Design review of a minibinder against a Chitinophagaceae histidine phosphatase family protein

The starting design is a 68-residue minibinder that the model cannot place on its target with any confidence. That target is a histidine phosphatase family protein from unclassified Chitinophagaceae, possibly just one domain of it. All structures and binding effects here are computed, not measured, and may be mistaken.

Target sequence: MNFIICTALFLSTFFFTSCQSTNEIYIVRHAEKSAEPASDPHLTTDGKFRAEILKDILKDKKIKAIFSTEKNRTMETAAPLSRLLNIAVQYYRNDTLPGFLKTVAKLKKNSLIVGHSNTTVTMISSLRLPQTITYIPEDDYDNFFIIKVKNGRVLKLTETTYGTVSPKVK

Starting binder: QRLVRYRVVELRRTRDPKGRPLVHFVLEEEDDGGRWVRLGSSYYSPDAVASNPLKARIYRLARRALAQ

The predicted pose of the binder on its target:
Amino acid sequence: MNFIICTALFLSTFFFTSCQSTNEIYIVRHAEKSAEPASDPHLTTDGKFRAEILKDILKDKKIKAIFSTEKNRTMETAAPLSRLLNIAVQYYRNDTLPGFLKTVAKLKKNSLIVGHSNTTVTMISSLRLPQTITYIPEDDYDNFFIIKVKNGRVLKLTETTYGTVSPKVK
Amino acid sequence: QRLVRYRVVELRRTRDPKGRPLVHFVLEEEDDGGRWVRLGSSYYSPDAVASNPLKARIYRLARRALAQ
Repeated sequence: MNFIICTALFLSTFFFTSCQSTNEIYIVRHAEKSAEPASDPHLTTDGKFRAEILKDILKDKKIKAIFSTEKNRTMETAAPLSRLLNIAVQYYRNDTLPGFLKTVAKLKKNSLIVGHSNTTVTMISSLRLPQTITYIPEDDYDNFFIIKVKNGRVLKLTETTYGTVSPKVK
Repeated sequence: QRLVRYRVVELRRTRDPKGRPLVHFVLEEEDDGGRWVRLGSSYYSPDAVASNPLKARIYRLARRALAQ
């Protein structure tokens, strides 16, 4: 057996086994929705502005995957970033919750997930980490959840805001 | 429980598409190694009402930075 071959395999194996990965998953509820069409509302002007702000925040976060439910309001919230990065939106169904978030974490990709007020809370609550927000009111669109992932395992939930303040006074 | 440290940077006045006043700022969080990590851009309006204590803290930081 060649000593050089054994040394190279050892170094290659050692680098592979000591490689660490960290990434972030960003989770938002869909932006401000209109009343029309009633079955599948589009974003309002304010909602479209929020979607552009989301794009501007995330454009420098090395997003590699974008997920949405198949609703106008959620797809339109994801659309500005999807267009900017040329990353297709991957659809997910509510019946894959709460486990969907851990599935995304195993991808080891910086990701955006766009969901709904209740499903967003379901996803972050499934982590069983310290959590302040357990309910999102229907008029509250500015919550921003950041999941730190290491080696495919969730380590930390950060709860913050993005874009214009929501809900608005009156 | 570790205190989470936030700061506000890059504060400037701007407007939304309807011409309403907004304050743009960047919120940063201090990580365990003492490095400041950018959370992204946020916008504050003077009529903000915080729906939870976390938002109240964030909006208070933005109001204080604006008053400087």

Every replacement is made in the binder. Each variant is built on the best design so far, called the reference, and compared with it.

The model estimates that proline 17 to glutamate, together with lysine 55 to phenylalanine, diminishes binding. The first frees a loop backbone and adds a charge, while the second puts an aromatic ring on the helix. Neither design docks convincingly, so no contacts explain the difference, and the starting design remains the reference.

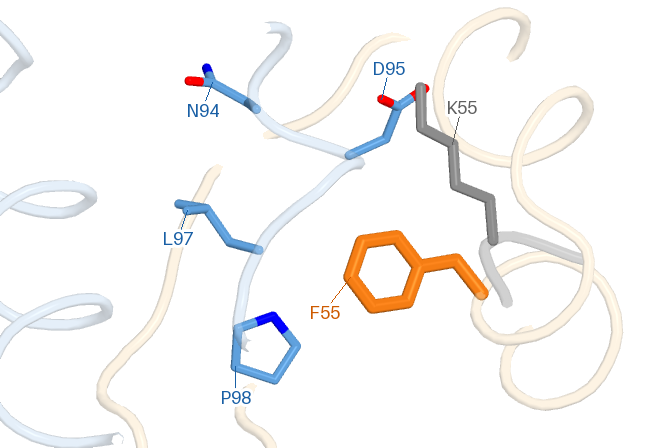
Lysine 55 to phenylalanine near the target's Asn94, Asp95, Leu97 and Pro98, with the old binder overlaid on the new pose, the old side chain gray, the new one orange and target residues blue. Only one of the repeated predictions is pictured each time, with dashes for its possible hydrogen bonds; only those that persist from model to model count as bonds in the text.

Were the binder to take on aspartate 47 to glutamine and alanine 48 to arginine, the predicted result would be a loss of binding. The pair makes this loop more positive, but its placement stays uncertain and the cause cannot be traced. Neither replacement is kept.

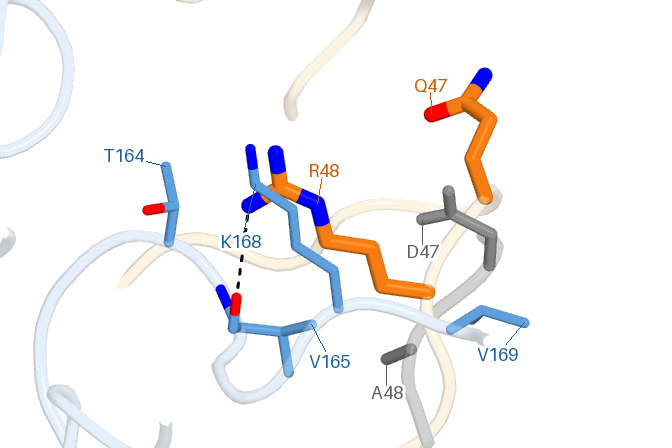
Aspartate 47 to glutamine and alanine 48 to arginine, with the target's Thr164, Val165, Lys168 and Val169.

In the modelled complex, serine 41 to isoleucine with serine 42 to asparagine is a strongly affinity-enhancing change. A well-defined pose appears, with both residues, on the binder's fourth strand, meeting the target. Ile41 packs against the target's helical Ile53, Asp56 and Ile57, and forms a backbone hydrogen bond with its Gly163. Asn42 hydrogen bonds to the target's Thr161 and to the backbone of Thr161 and Tyr162.

Isoleucine favors strands and offers a hydrophobic surface that serine lacks, while asparagine extends a polar group farther out. Both plausibly help, though their shares cannot be separated. This variant becomes the reference.

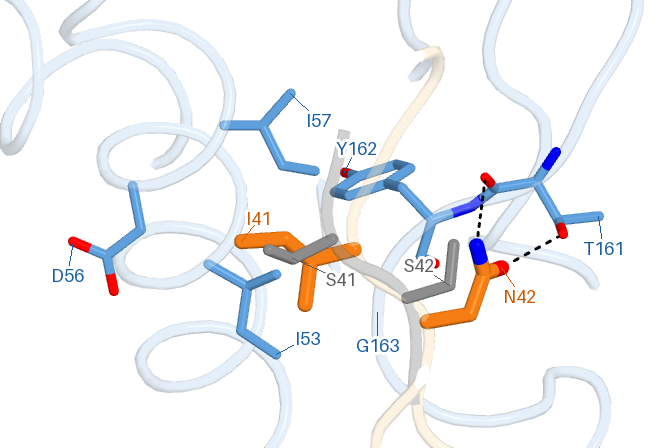
Serine 41 to isoleucine and serine 42 to asparagine, with the target's Ile53, Asp56, Ile57, Thr161, Tyr162 and Gly163.

For leucine 39 to isoleucine with lysine 55 to tyrosine, the prediction is very unfavorable. In the reference, Leu39 rests on the target's strand residues Ile146, Thr158 and Thr160. The binder's Lys55 forms salt bridges with the target's Asp140 and Asp142, lies against Thr161 and hydrogen bonds to the Ser166 backbone. Tyrosine cannot supply that charge, and isoleucine branches differently from leucine. Either could explain why the pose dissolves, and both are dropped.

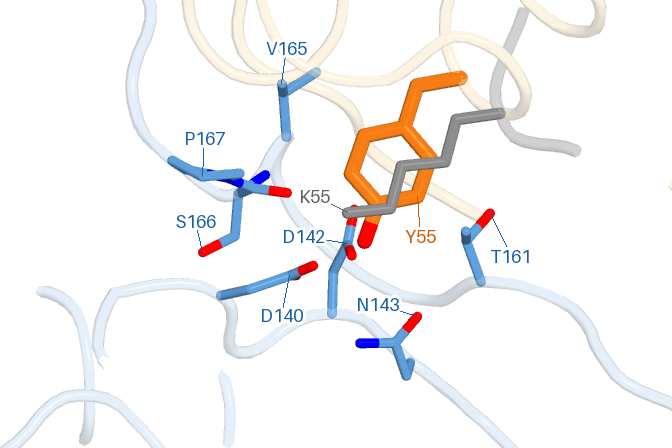
Lysine 55 to tyrosine, overlaid on the reference pose, with the target's Asp140, Asp142, Thr161 and Ser166.

The aspartate 47 to alanine variant looks like an improvement in predicted binding. Asp47, in a binder loop, only grazes the target's Val169, whereas Ala47 makes a backbone hydrogen bond with it. Shedding a charged group beside a hydrophobic residue may let the two backbones approach. Ala47 joins the reference.

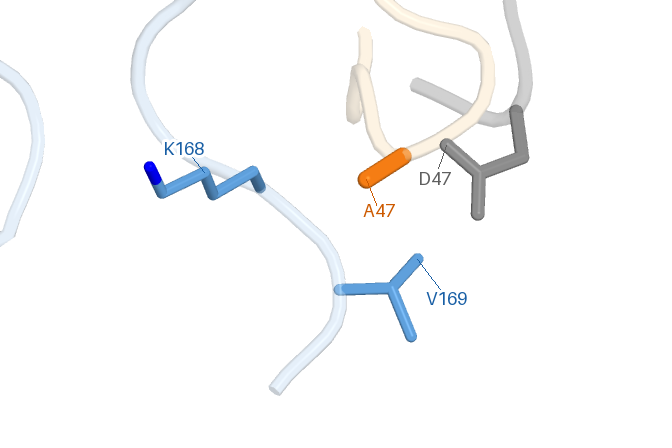
Aspartate 47 to alanine, with the old binder overlaid on the new pose, near the target's Lys168 and Val169.

Isoleucine 41 to valine with valine 49 to isoleucine is computed to be sharply affinity-lowering. Ile41 covers the target's Asp56 and Ile57. The binder's loop residue Val49 sits against the target's Pro167, Lys168 and Val169, with a backbone hydrogen bond to Pro167. One site loses a carbon and the other gains one, and no reliable pose survives. This pairing cannot show which matters, and it is discarded.

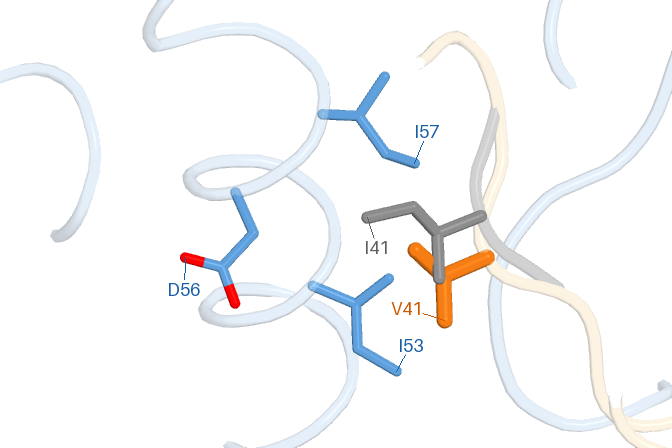
Isoleucine 41 to valine, with the target's Ile53, Asp56 and Ile57.

The model estimates that asparagine 42 to threonine, with lysine 55 to asparagine, greatly diminishes binding. Threonine may be too short to reproduce Asn42's hydrogen bonds to the target's Thr161 and Tyr162 backbone, and neutral asparagine cannot form Lys55's salt bridges. With both polar anchors altered, docking becomes uncertain and the reference stands.

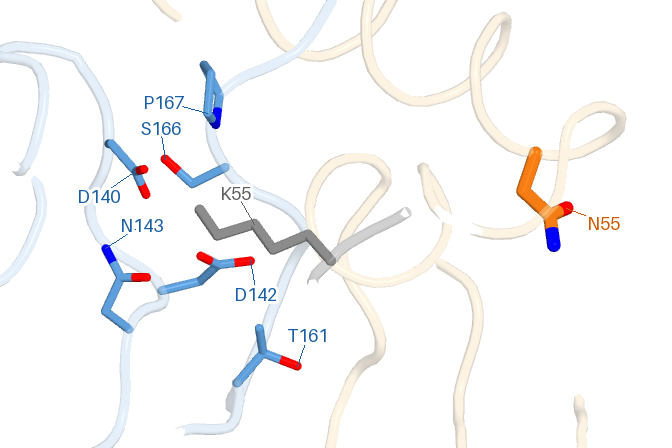
Lysine 55 to asparagine, overlaid on the reference pose, with the target's Asp140, Asp142, Thr161 and Ser166.

Were the binder to take on lysine 55 to aspartate alone, the expected result would be a large loss of binding. A long, positive side chain that reaches the target's Asp140 and Asp142 becomes a short, negative one. Lost salt bridges, probably compounded by repulsion, would account for the vanished pose. This isolates position 55 as important, and lysine stays.

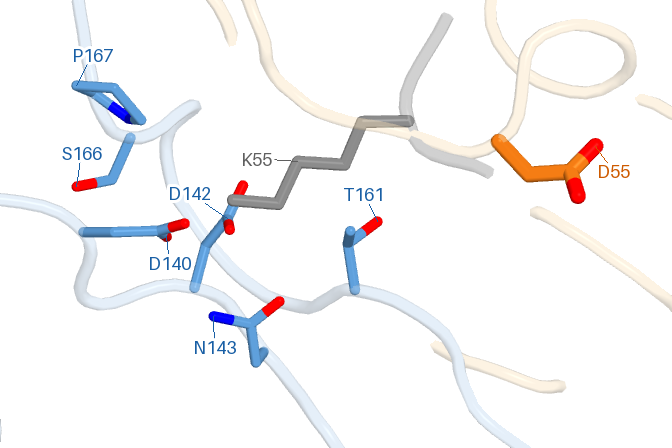
Lysine 55 to aspartate, overlaid on the reference pose, with the target's Asp140, Asp142, Thr161 and Ser166.

In the modelled complex, leucine 22 to proline is a strongly affinity-reducing change. Leu22 only brushes the target's Phe49 and Thr164, which seems too little to explain losing the pose. It lies in the binder's third strand, however, where proline restricts the backbone and removes an amide hydrogen, so damage to the fold is the likelier cause. Leucine is retained.

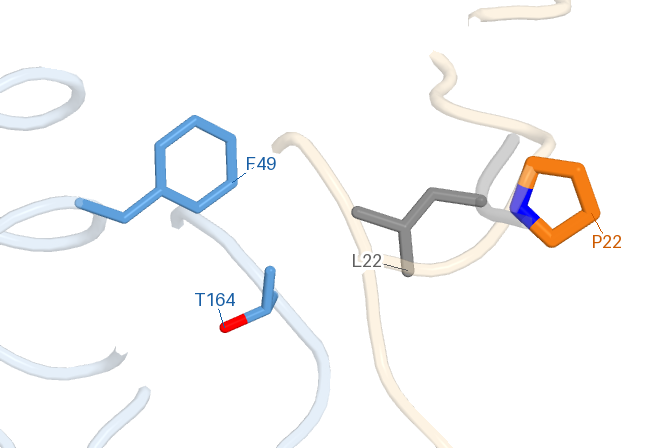
Leucine 22 to proline, overlaid on the reference pose, with the target's Phe49 and Thr164.

For arginine 38 to glutamine with asparagine 42 to glutamate, the prediction is very unfavorable. Arg38 bonds to the target's Lys61 through its own backbone, which glutamine could also do. Glutamate is longer than Asn42 and cannot donate a side-chain hydrogen bond near the target's Thr161 and Tyr162. That makes position 42 the likelier, though unproven, reason the variant fails to settle. Neither is carried forward.

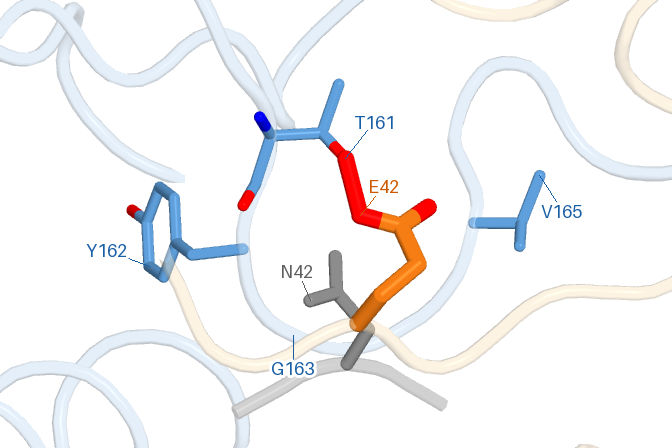
Asparagine 42 to glutamate, with the target's Thr161, Tyr162, Gly163 and Val165.

On its own, the valine 49 to isoleucine variant looks like a long step backward in predicted binding. Val49's fit against the target's Pro167 through Val169 gives way to no dependable pose, suggesting little room for an extra carbon. This replacement could account for the earlier paired loss, leaving valine at position 41 unjudged. Val49 stays.

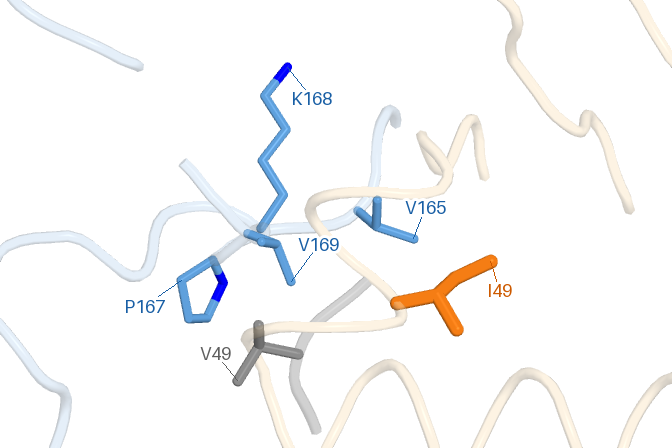
Valine 49 to isoleucine, overlaid on the reference pose, with the target's Val165, Pro167, Lys168 and Val169.

Tyrosine 59 to leucine is computed to be roughly affinity-preserving. From the binder's helix, Tyr59 hydrogen bonds to the target's Asp142 and leans on its Val165, while leucine makes no lasting contact. Those interactions therefore appear dispensable. With no gain, the reference keeps tyrosine.

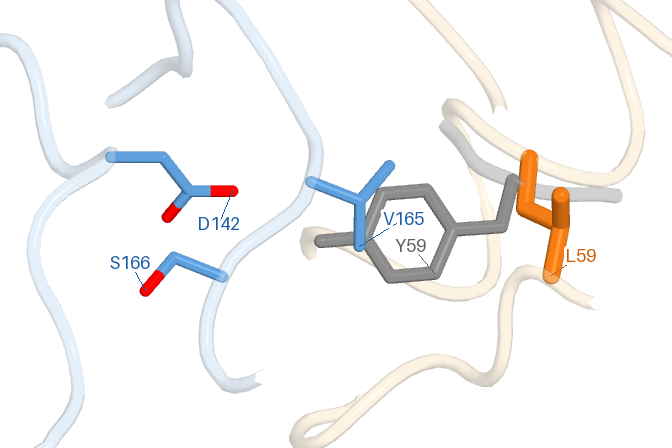
Tyrosine 59 to leucine, with the target's Asp142, Val165 and Ser166.

The model estimates that isoleucine 41 to methionine, with proline 53 to alanine, greatly diminishes binding. Flexible, unbranched methionine may fit the target's Asp56 and Ile57 less well than isoleucine. The binder's Pro53 has no consistent target contact but could shape the start of its helix. Either might unsettle the pose, and both are rejected.

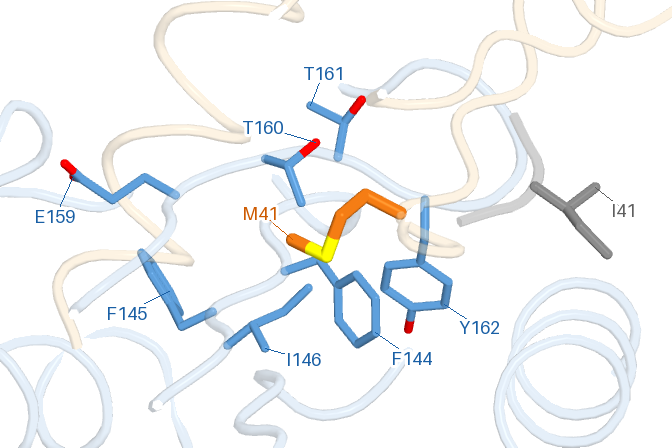
Isoleucine 41 to methionine, overlaid on the reference pose, with the target's Phe144 through Ile146 and Glu159 through Tyr162.

Were the binder to take on asparagine 52 to phenylalanine, the predicted result would be a large loss of binding. Asn52 sits in the loop just before the helix and touches the target's Ile133. A hydrophobic ring might seem to suit that neighbor, yet the binder no longer docks reliably. The ring may be too bulky, or asparagine may be needed to cap the helix, and Asn52 is kept.

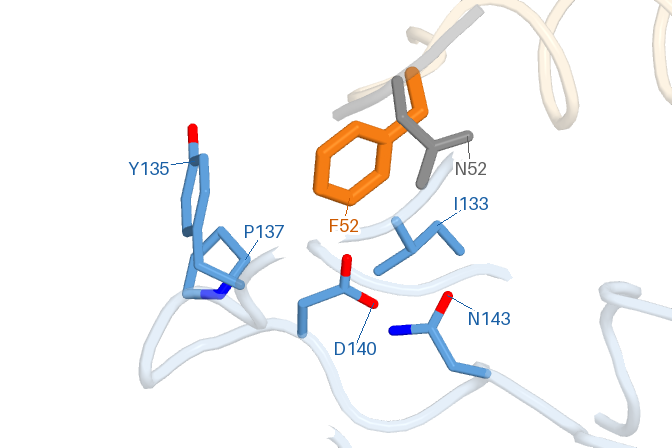
Asparagine 52 to phenylalanine, with the target's Ile133, Tyr135, Pro137, Asp140 and Asn143.

In the modelled complex, lysine 18 to glutamine with lysine 55 to leucine is a strongly affinity-reducing change. The binder's loop residue Lys18 hardly reaches the target's Thr45, whereas leucine at 55 forfeits the salt bridges to its Asp140 and Asp142. The latter more plausibly explains the missing pose, though it is not tested alone. The reference is unchanged.

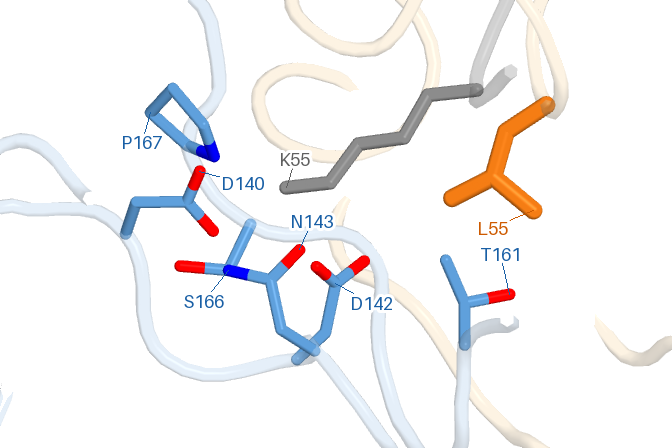
Lysine 55 to leucine, overlaid on the reference pose, with the target's Asp140, Asp142, Thr161 and Ser166.

For glycine 40 to aspartate, the prediction is very unfavorable. Gly40 lies between Leu39 and Ile41 on the binding strand and just skims the target's Ile57. Aspartate probably forces bulk and charge into a tight, hydrophobic space, and the pose is lost. Glycine remains.

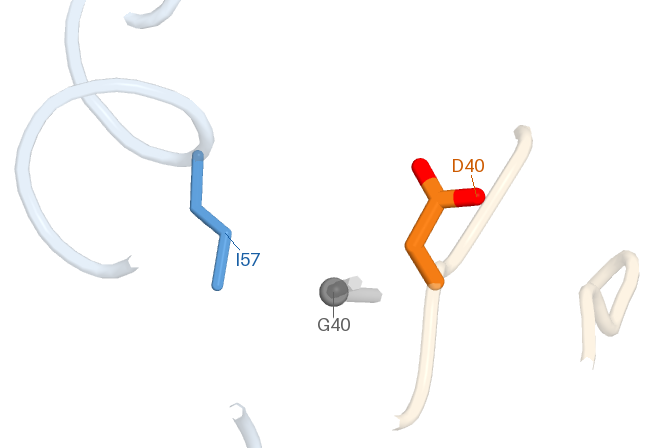
Glycine 40 to aspartate, overlaid on the reference pose, with the target's Ile57.

The variant combining arginine 15 to threonine and arginine 64 to glutamate looks like an improvement in predicted binding. Neither position, on the binder's second strand and helix respectively, holds a target contact before or after, so the interface does not explain the gain. Lower net positive charge or threonine's preference for strands might help. Both enter the reference.

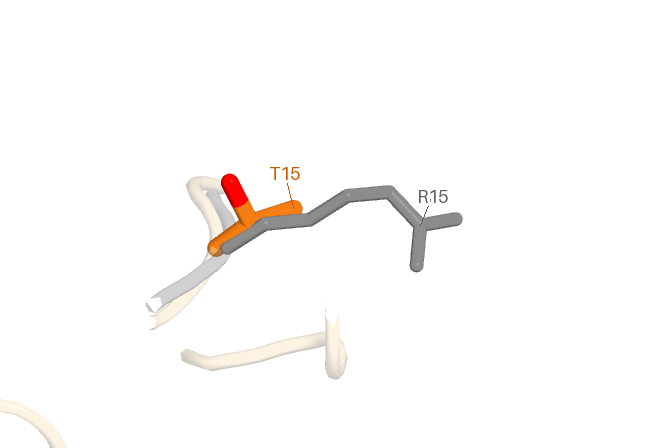
Arginine 15 to threonine, with no target residue close enough to be drawn.

Leucine 39 to phenylalanine with lysine 55 to arginine is computed to be sharply affinity-lowering. Phenylalanine may crowd the target's Ile146, Thr158 and Thr160, where leucine fits. Arginine keeps the charge facing the target's Asp140 and Asp142 but presents it on a broader group. No trustworthy pose remains, and either could be responsible, so both are dropped.

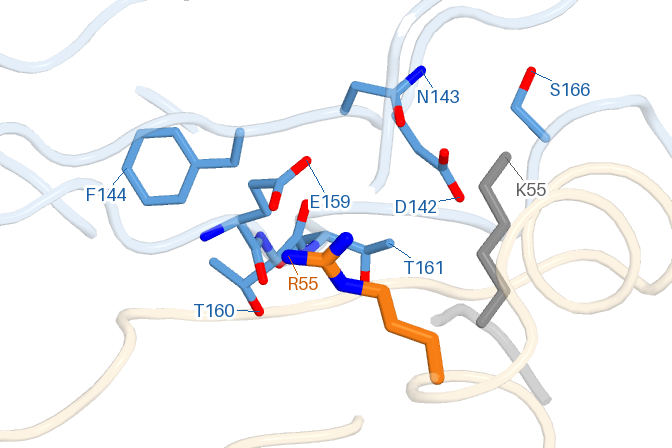
Lysine 55 to arginine, overlaid on the reference pose, with the target's Asp142, Asn143, Phe144, Thr161 and Ser166.

The best design overall carries Thr15, Ile41, Asn42, Ala47 and Glu64. It has a confidently modelled interface and is predicted to bind far better than the start.

Final binder: QRLVRYRVVELRRTTDPKGRPLVHFVLEEEDDGGRWVRLGINYYSPAAVASNPLKARIYRLAREALAQ

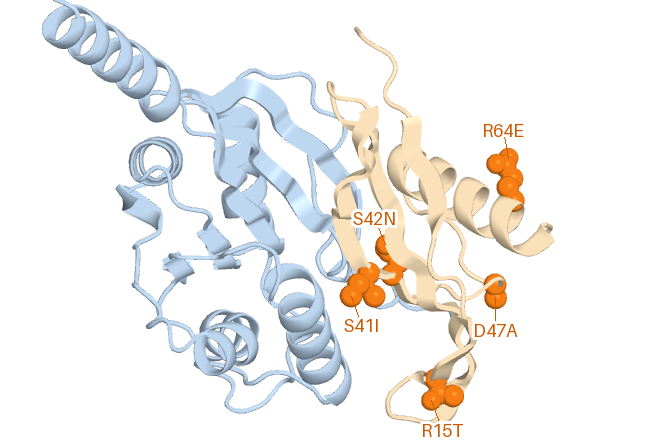
The whole final complex, with the target pale blue, the binder pale orange and side chains that differ from the start as orange spheres.

The predictions favor a binder that lays its fourth strand along the target, with backbone hydrogen bonds from Ile41 to the target's Gly163 and from Tyr43 to its Gly163 and Val165. That strand does best with leucine at 39 against the target's Ile146, Thr158 and Thr160, glycine at 40, a branched hydrophobic residue at 41 against its Asp56 and Ile57, and asparagine at 42 bonding to its Thr161. On the helix, the predictions favor lysine at 55 facing the target's Asp140 and Asp142. No alternative tried there helps, although only aspartate is tested alone.

Several untested binder residues complete the modelled interface. Leu54 packs against the target's Ile133 and Glu159, Ile58 against its Thr160 and Thr161, and Ala48 against its Val165, while Glu29 forms a salt bridge with its Lys156. The binder's Tyr59 appears replaceable.

In the loop before the helix, the predictions favor modest side chains, namely alanine at 47, valine at 49 and asparagine at 52, even though the contacts at 47 and 49 do not persist in the final model. They argue against added bulk at 49 or 52, aspartate at 40 or 55, and proline at 22 in the binder's sheet.